# Minibinder substitutions against phosphoglycerate mutase

The target is phosphoglycerate mutase from Desulfovibrionaceae.

Target sequence: MIVLIRHGEIEGGKGRAVGQINLPLSEKGLTQAAQLADSLSTFQPRRIYCSPLTRTVQTVSFIEKRCSLKAIHVPEIKEINLGEWEGIDFAELKERSPQDYQKRGEDIAGFRAPGGENFNDLEQRVSSFLDSLDDKEPVIAVTHAGVIRTVLHIVLDFPLDNIFRMKPDYCHATVIARNKRGFSLQAYNLPPTSGLGDHLLTLMPD

Starting binder: MSLIEKFVKRVSKYANEIMKEEGIPYNIMVKNNAMVEVILKYGPSDNNESDEASEEEVKEYLKEQLLKEAKKAQ

The two are predicted to dock like this:
Amino acid sequence: MIVLIRHGEIEGGKGRAVGQINLPLSEKGLTQAAQLADSLSTFQPRRIYCSPLTRTVQTVSFIEKRCSLKAIHVPEIKEINLGEWEGIDFAELKERSPQDYQKRGEDIAGFRAPGGENFNDLEQRVSSFLDSLDDKEPVIAVTHAGVIRTVLHIVLDFPLDNIFRMKPDYCHATVIARNKRGFSLQAYNLPPTSGLGDHLLTLMPD
Amino acid sequence: MSLIEKFVKRVSKYANEIMKEEGIPYNIMVKNNAMVEVILKYGPSDNNESDEASEEEVKEYLKEQLLKEAKKAQ
Repeated sequence: MIVLIRHGEIEGGKGRAVGQINLPLSEKGLTQAAQLADSLSTFQPRRIYCSPLTRTVQTVSFIEKRCSLKAIHVPEIKEINLGEWEGIDFAELKERSPQDYQKRGEDIAGFRAPGGENFNDLEQRVSSFLDSLDDKEPVIAVTHAGVIRTVLHIVLDFPLDNIFRMKPDYCHATVIARNKRGFSLQAYNLPPTSGLGDHLLTLMPD
Repeated sequence: MSLIEKFVKRVSKYANEIMKEEGIPYNIMVKNNAMVEVILKYGPSDNNESDEASEEEVKEYLKEQLLKEAKKAQ
């Protein structure tokens, strides 16, 4: 069982291209991360994985304390690298490079900002991470919306160009499991509220 | 507003005040890294009680964490 968690809300990212730019959690994000950790109750993962970006490290620290575990930093689950677009307002990007902005909208899977990644690149490193897991014991991975969307693309086999139809929320949990036939989606976008830990326990394989 | 949300807002206000008083240049990474440590140590649990640490104890620990994080940022 793999529990994918999106980091808490961030400071200063609204309307901007936020990939690997290193923004911290907001006050609301800190509240969400603390509530998430409490909501796990007695749920105990075997391991905790975390993107090395500040927002995911800050989020995971509350889970680390709850579970008495240290997270393993995994670069493969960093958010998509947006290259030269990082931190720039989307309105400004549209003004500076209207052709590139339009190409992104027309080819979500293949568009690469200068110096950045596309979602095909992201899929490759996310697949590598998933293949490294043996799935015998429950794990938590604290990561980003783009990574969770990419995992859902892999699991559900929908076109990568439709990836933004999935809208994982801050500190919400998405649960997948591997069996001999591949991955299955066990739960999508579970809120960080009372009973989350008990729900995760009911999803564990026998 | 939940107890943890009220606590986080209060700690954020204290952090701004302490950074000004101690002459720590404003840096959101310094502030919020220190706040994580304070919330981990003193944050109320979800169920029905908070640790009854005094305002002064929370502020003193927060000051310690802010100074520590500011030193790392140099």

All structures and outcomes here are computed predictions about the binding interface, not measurements.

## Round 1: M to F at position 35, L to K at 40, D to T at 46

How do these substitutions affect the starting binder?

Result: The variant comes out far behind in the prediction. Binder F35 keeps target L30 and adds E27, while T46 only grazes target D38. Binder K40 loses leucine's packing against target K65. Placing lysine beside lysine may be costly, but its effect is not isolated.

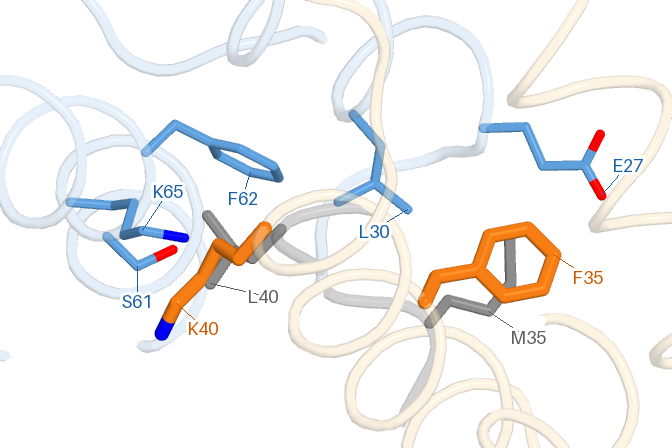
L to K at 40 and M to F at 35, with old side chains gray, new ones orange, and target E27, L30, S61, F62 and K65 blue. Only one of the repeated predictions is pictured each time, with dashes for its possible hydrogen bonds; the text goes by what most predictions agree on, which may be fewer bonds.

## Round 2: K to E at position 41

Does reversing a charge near target K65 matter?

Result: The prediction is about level, so the starting binder remains the current lead. Either side chain only brushes target K65, probably too lightly for charge to count.

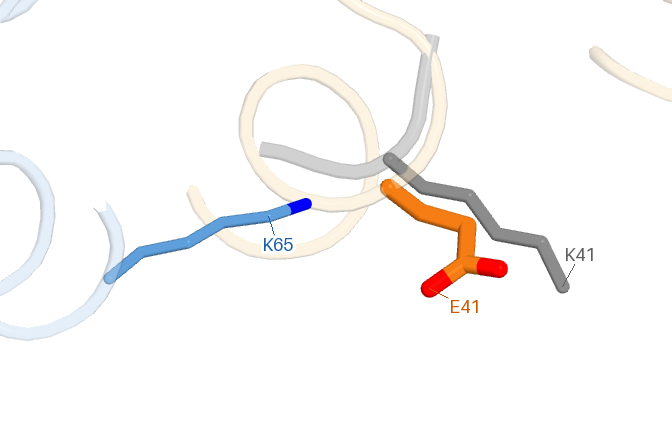
K to E at 41, beside target K65.

## Round 3: M to K at position 29, S to D at 45, D to Y at 46

What follows from changing the binder's second helix and a loop together?

Result: This design falls far behind the current lead. Binder M29 rests against target P24 and T54, whereas K29 keeps only T54. Binder Y46 removes a negative charge near target D38, but D45 introduces another. Lost packing and repulsion could both contribute.

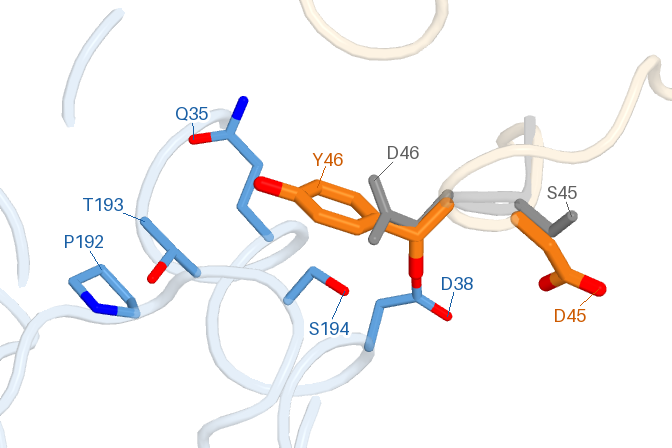
D to Y at 46 and S to D at 45, with target Q35, D38, P192, T193 and S194.

## Round 4: D to E at position 46

How does a longer acidic side chain fare in the loop?

Result: It finishes roughly even and is not kept. Binder E46 gains packing and a backbone hydrogen bond with target D38, but the like charges stay close, which may limit any benefit.

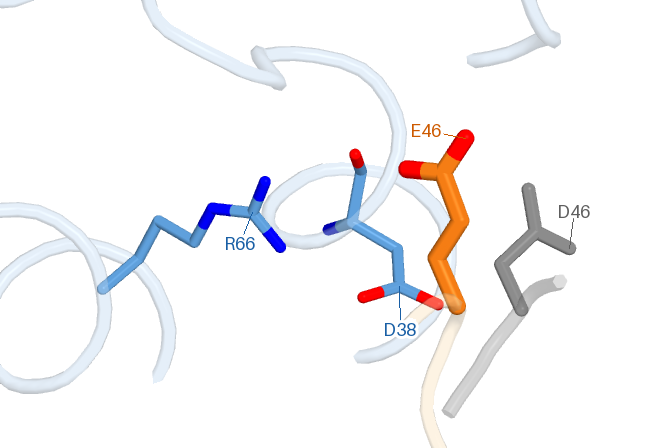
D to E at 46, with target D38 and R66.

## Round 5: K to L at position 9, I to F at 39, S to A at 45

What do these nonpolar replacements do?

Result: The prediction puts them far behind. Binder I39 packs against target L30 and F62, and F39 trades L30 for A34. Binder L9 loses a faint contact with target E27, while A45 stays peripheral. The ring may fit poorly despite contacts gained elsewhere, though the blame cannot be assigned to it alone.

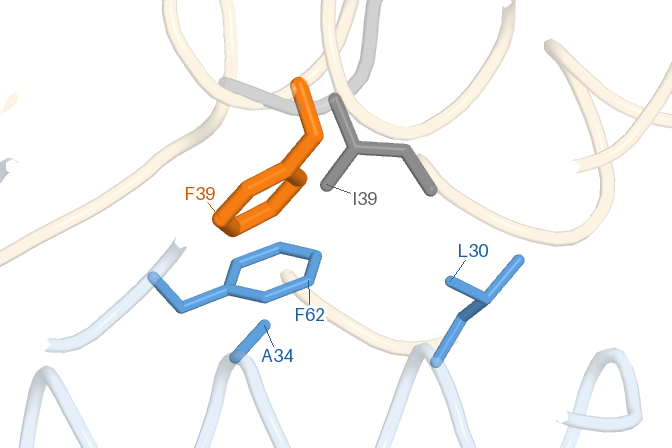
I to F at 39, with target L30, A34 and F62.

## Round 6: E to L at position 52

Does swapping a loop acid for leucine change anything?

Result: The variant is essentially tied with the current lead, which stays. Neither residue makes lasting contact with the target, the likely reason for the tie.

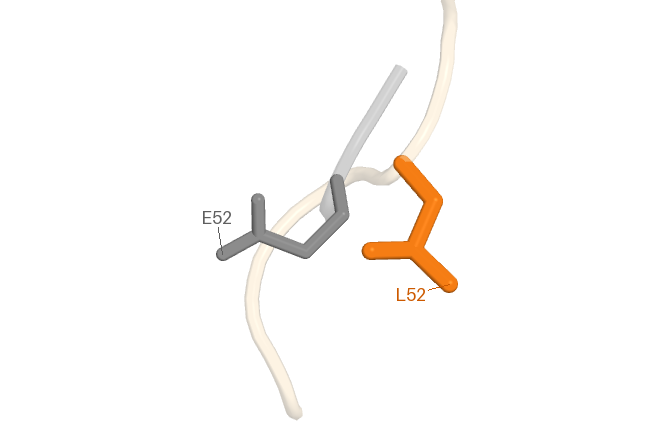
E to L at 52, with no target residue near enough to draw.

## Round 7: S to E at position 12

What happens with glutamate at this spot in the first helix?

Result: It comes out behind in the prediction. Binder S12 hydrogen-bonds to target E27. Binder E12 still packs there, but loses the bond and brings negative charges together, suggesting repulsion.

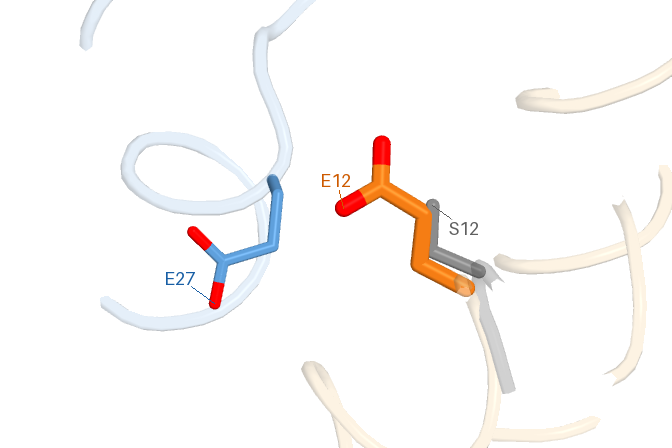
S to E at 12, beside target E27.

## Round 8: N to L at position 33

How does leucine compare with the similarly sized asparagine?

Result: Leucine lands behind the current lead. Binder N33 hydrogen-bonds to target Q58, whereas L33 hardly reaches it. A hydrocarbon side chain cannot replace that bond, which probably explains the setback.

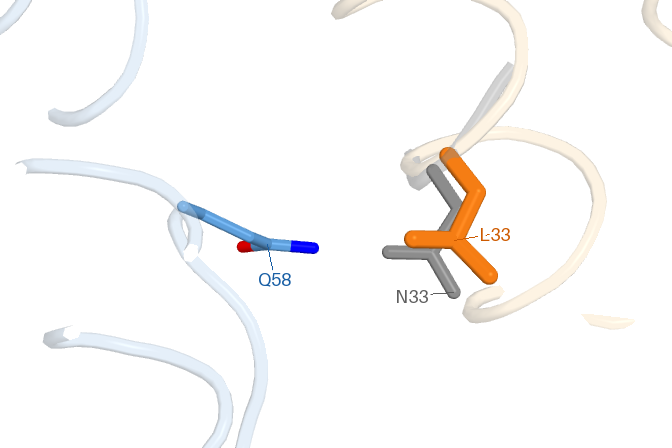
N to L at 33, beside target Q58.

## Round 9: N to S at position 32

What does a smaller polar residue do here?

Result: Serine comes out ahead in the prediction, and this design becomes the current lead. Binder S32 preserves asparagine's hydrogen bond to the backbone of target L25, adds one to Q58 and packs against P24. Its short hydroxyl-bearing side chain seems well sized to reach both polar partners.

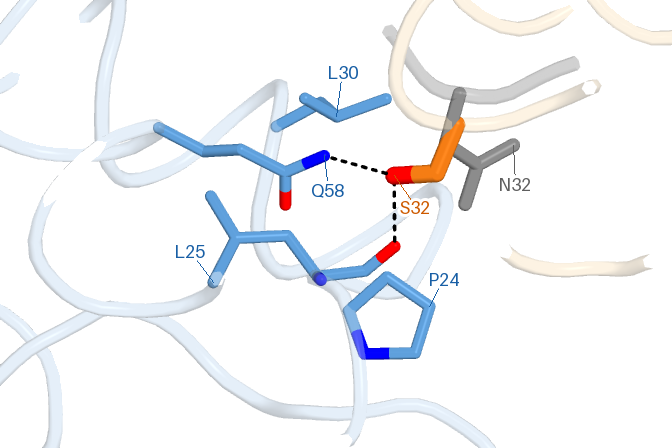
N to S at 32, with target P24, L25, L30 and Q58.

## Round 10: I to S at position 4, S to V at 32, L to V at 40

How does the binder respond to substitutions in both helices?

Result: It drops far behind, and the prediction cannot place it reliably on the target. In the current lead, I4 packs against target A34 and Q35, S32 bonds to target L25 and Q58, and L40 covers target S61, F62 and K65. Shrinking the hydrophobic residues or removing the hydroxyl could undermine these interactions, but the new contacts are unknown.

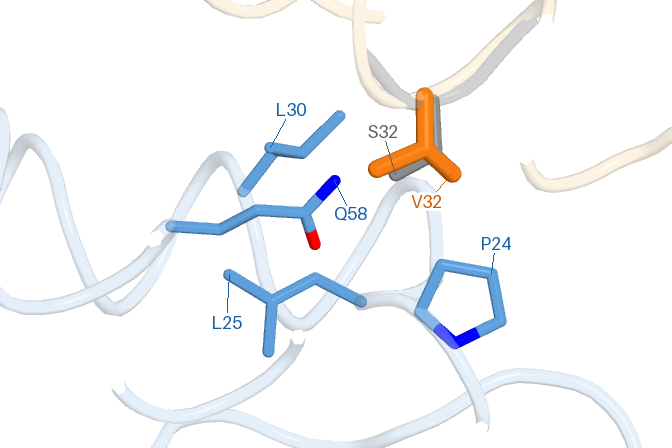
S to V at 32, with the variant laid onto the earlier design's pose beside target P24, L25, L30 and Q58.

## Round 11: I to M at position 28, S to Q at 32, I to K at 39

What comes of longer, flexible side chains along the second helix?

Result: The combination comes out behind. Binder M28 retains contact with target E11 and P24. Binder Q32 lies against target P24 and S26 without serine's hydrogen bonds, and binder K39 keeps target F62 but loses L30. These losses plausibly outweigh gains elsewhere, including a salt bridge from binder K31 to target E27.

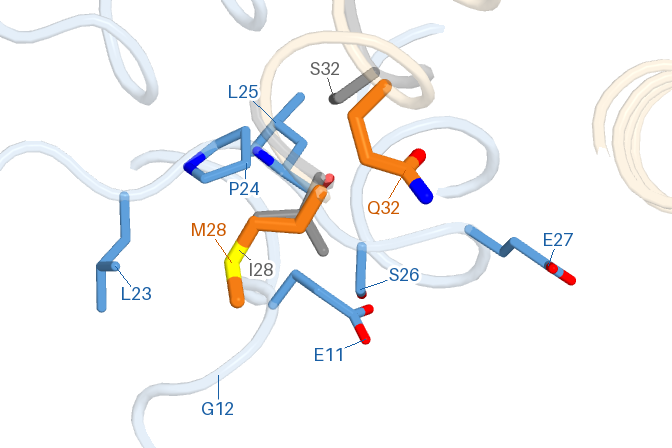
S to Q at 32 and I to M at 28, with target residues including E11, P24, L25 and S26.

## Round 12: V to I at position 8, L to V at 40, S to A at 45

Where do these chemically modest swaps leave the design?

Result: They leave it far behind, with no dependable predicted placement. In the current lead, V8 touches target E27 and L40 packs around target F62. Valine at 40 also appears in round 10, hinting that it is too short for this patch, but it is never tested alone.

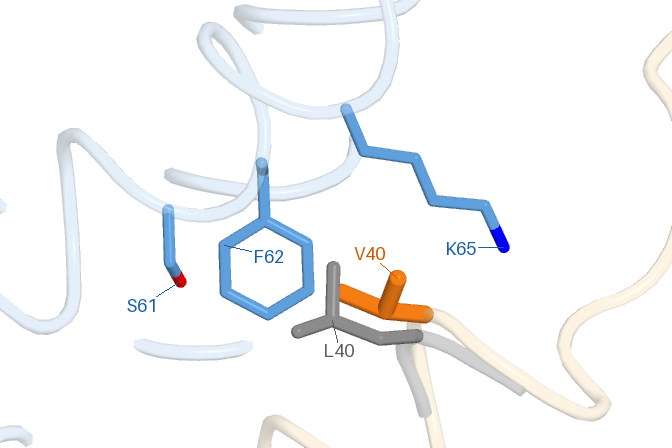
L to V at 40, with the variant superimposed on the earlier design's pose near target S61, F62 and K65.

## Round 13: I to P at position 28, D to N at 46, N to D at 47

What is the effect of adding a proline and shifting the loop's charge?

Result: The variant moves ahead in the prediction and becomes the current lead. Binder residues 46 and 47 previously only skim the target. Now neutral N46 packs against target D38 and makes a backbone hydrogen bond with it, while D47 forms a salt bridge with target R66. Binder P28 keeps target E11 but loses P24. Better charge matching is a likely explanation, although no single substitution can take the credit.

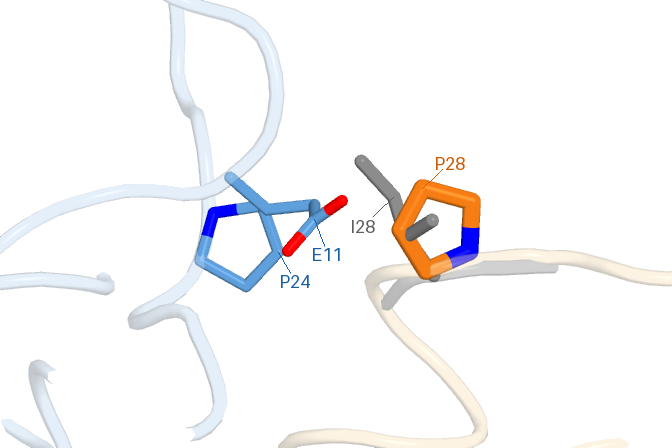
I to P at 28, with target E11 and P24.

## Round 14: S to Q at position 32, N to L at 33, N to D at 46

How do these replacements of polar residues fare together?

Result: They finish behind the current lead. Binder Q32 has a backbone hydrogen bond with target Q58 but loses the bond to L25. Binder L33 merely packs against target Q58, and D46 again puts negative charge beside target D38. Binder K9 also loses its salt bridge to target E27. New packing between binder V36 and target L30 apparently does not compensate.

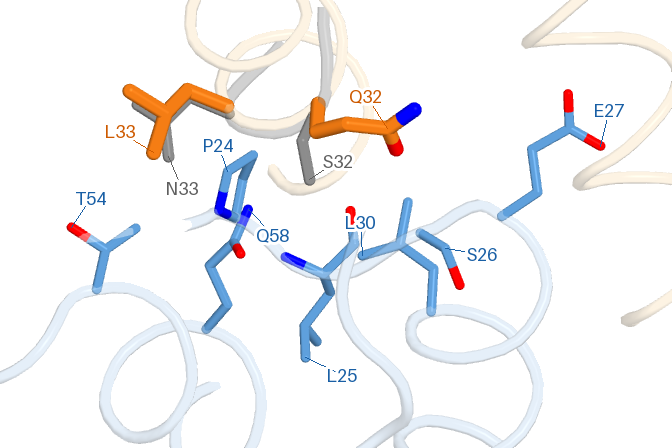
S to Q at 32 and N to L at 33, with target residues including P24, L25, T54 and Q58.

## Round 15: S to A at position 12

What happens when this serine loses its hydroxyl?

Result: The designs come out about level, and serine stays. Binder A12 packs against target E27 without the hydrogen bond, while binder K31 replaces K9 as the salt-bridge partner of E27. The bond thus looks dispensable, suggesting that round 7 reflects glutamate's charge or bulk.

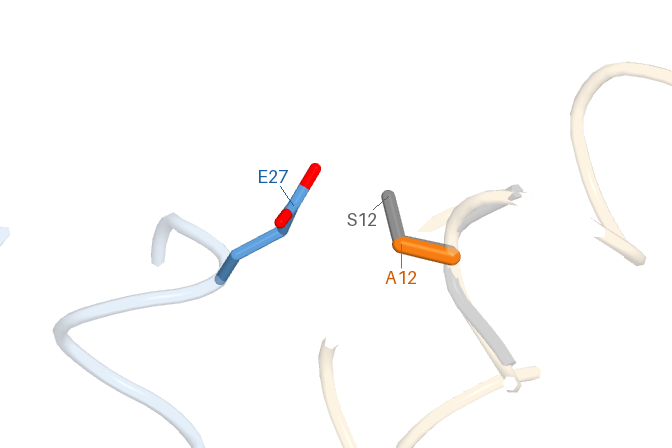
S to A at 12, beside target E27.

## The final design

The best design overall is the one from round 13, which comes out ahead of the starting binder with a confidently predicted interface. It carries I to P at position 28, N to S at 32, D to N at 46 and N to D at 47.

Final binder: MSLIEKFVKRVSKYANEIMKEEGIPYNPMVKSNAMVEVILKYGPSNDNESDEASEEEVKEYLKEQLLKEAKKAQ

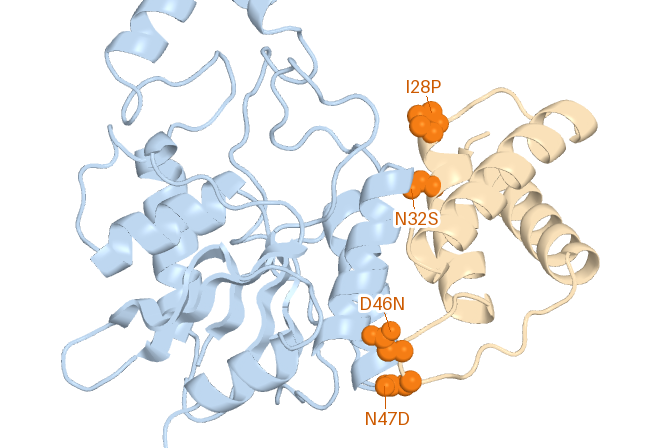
The whole final complex, with the target pale blue, the binder pale orange, and side chains that differ from the start as orange spheres.

## What this target wants from a binder

The predictions favor a small hydrogen-bonding residue at binder position 32, between target L25 and Q58, and a polar partner for Q58 at position 33. Single substitutions support both preferences.

Hydrophobic packing comes from binder M35, V36, I39 and L40 around target L30 and F62, binder M29 on target P24 and T54, and binder I4 on target A34 and Q35. Variants altering members of this group all come out behind, though each carries several substitutions.

In the loop, the predictions appear to favor a neutral residue at binder 46 beside target D38 and an acid at 47 facing target R66. They disfavor glutamate at binder 12 near target E27 and, less certainly, larger residues at 32 or lysine within the hydrophobic patch. The substitutions at peripheral positions 41 and 52 make little predicted difference.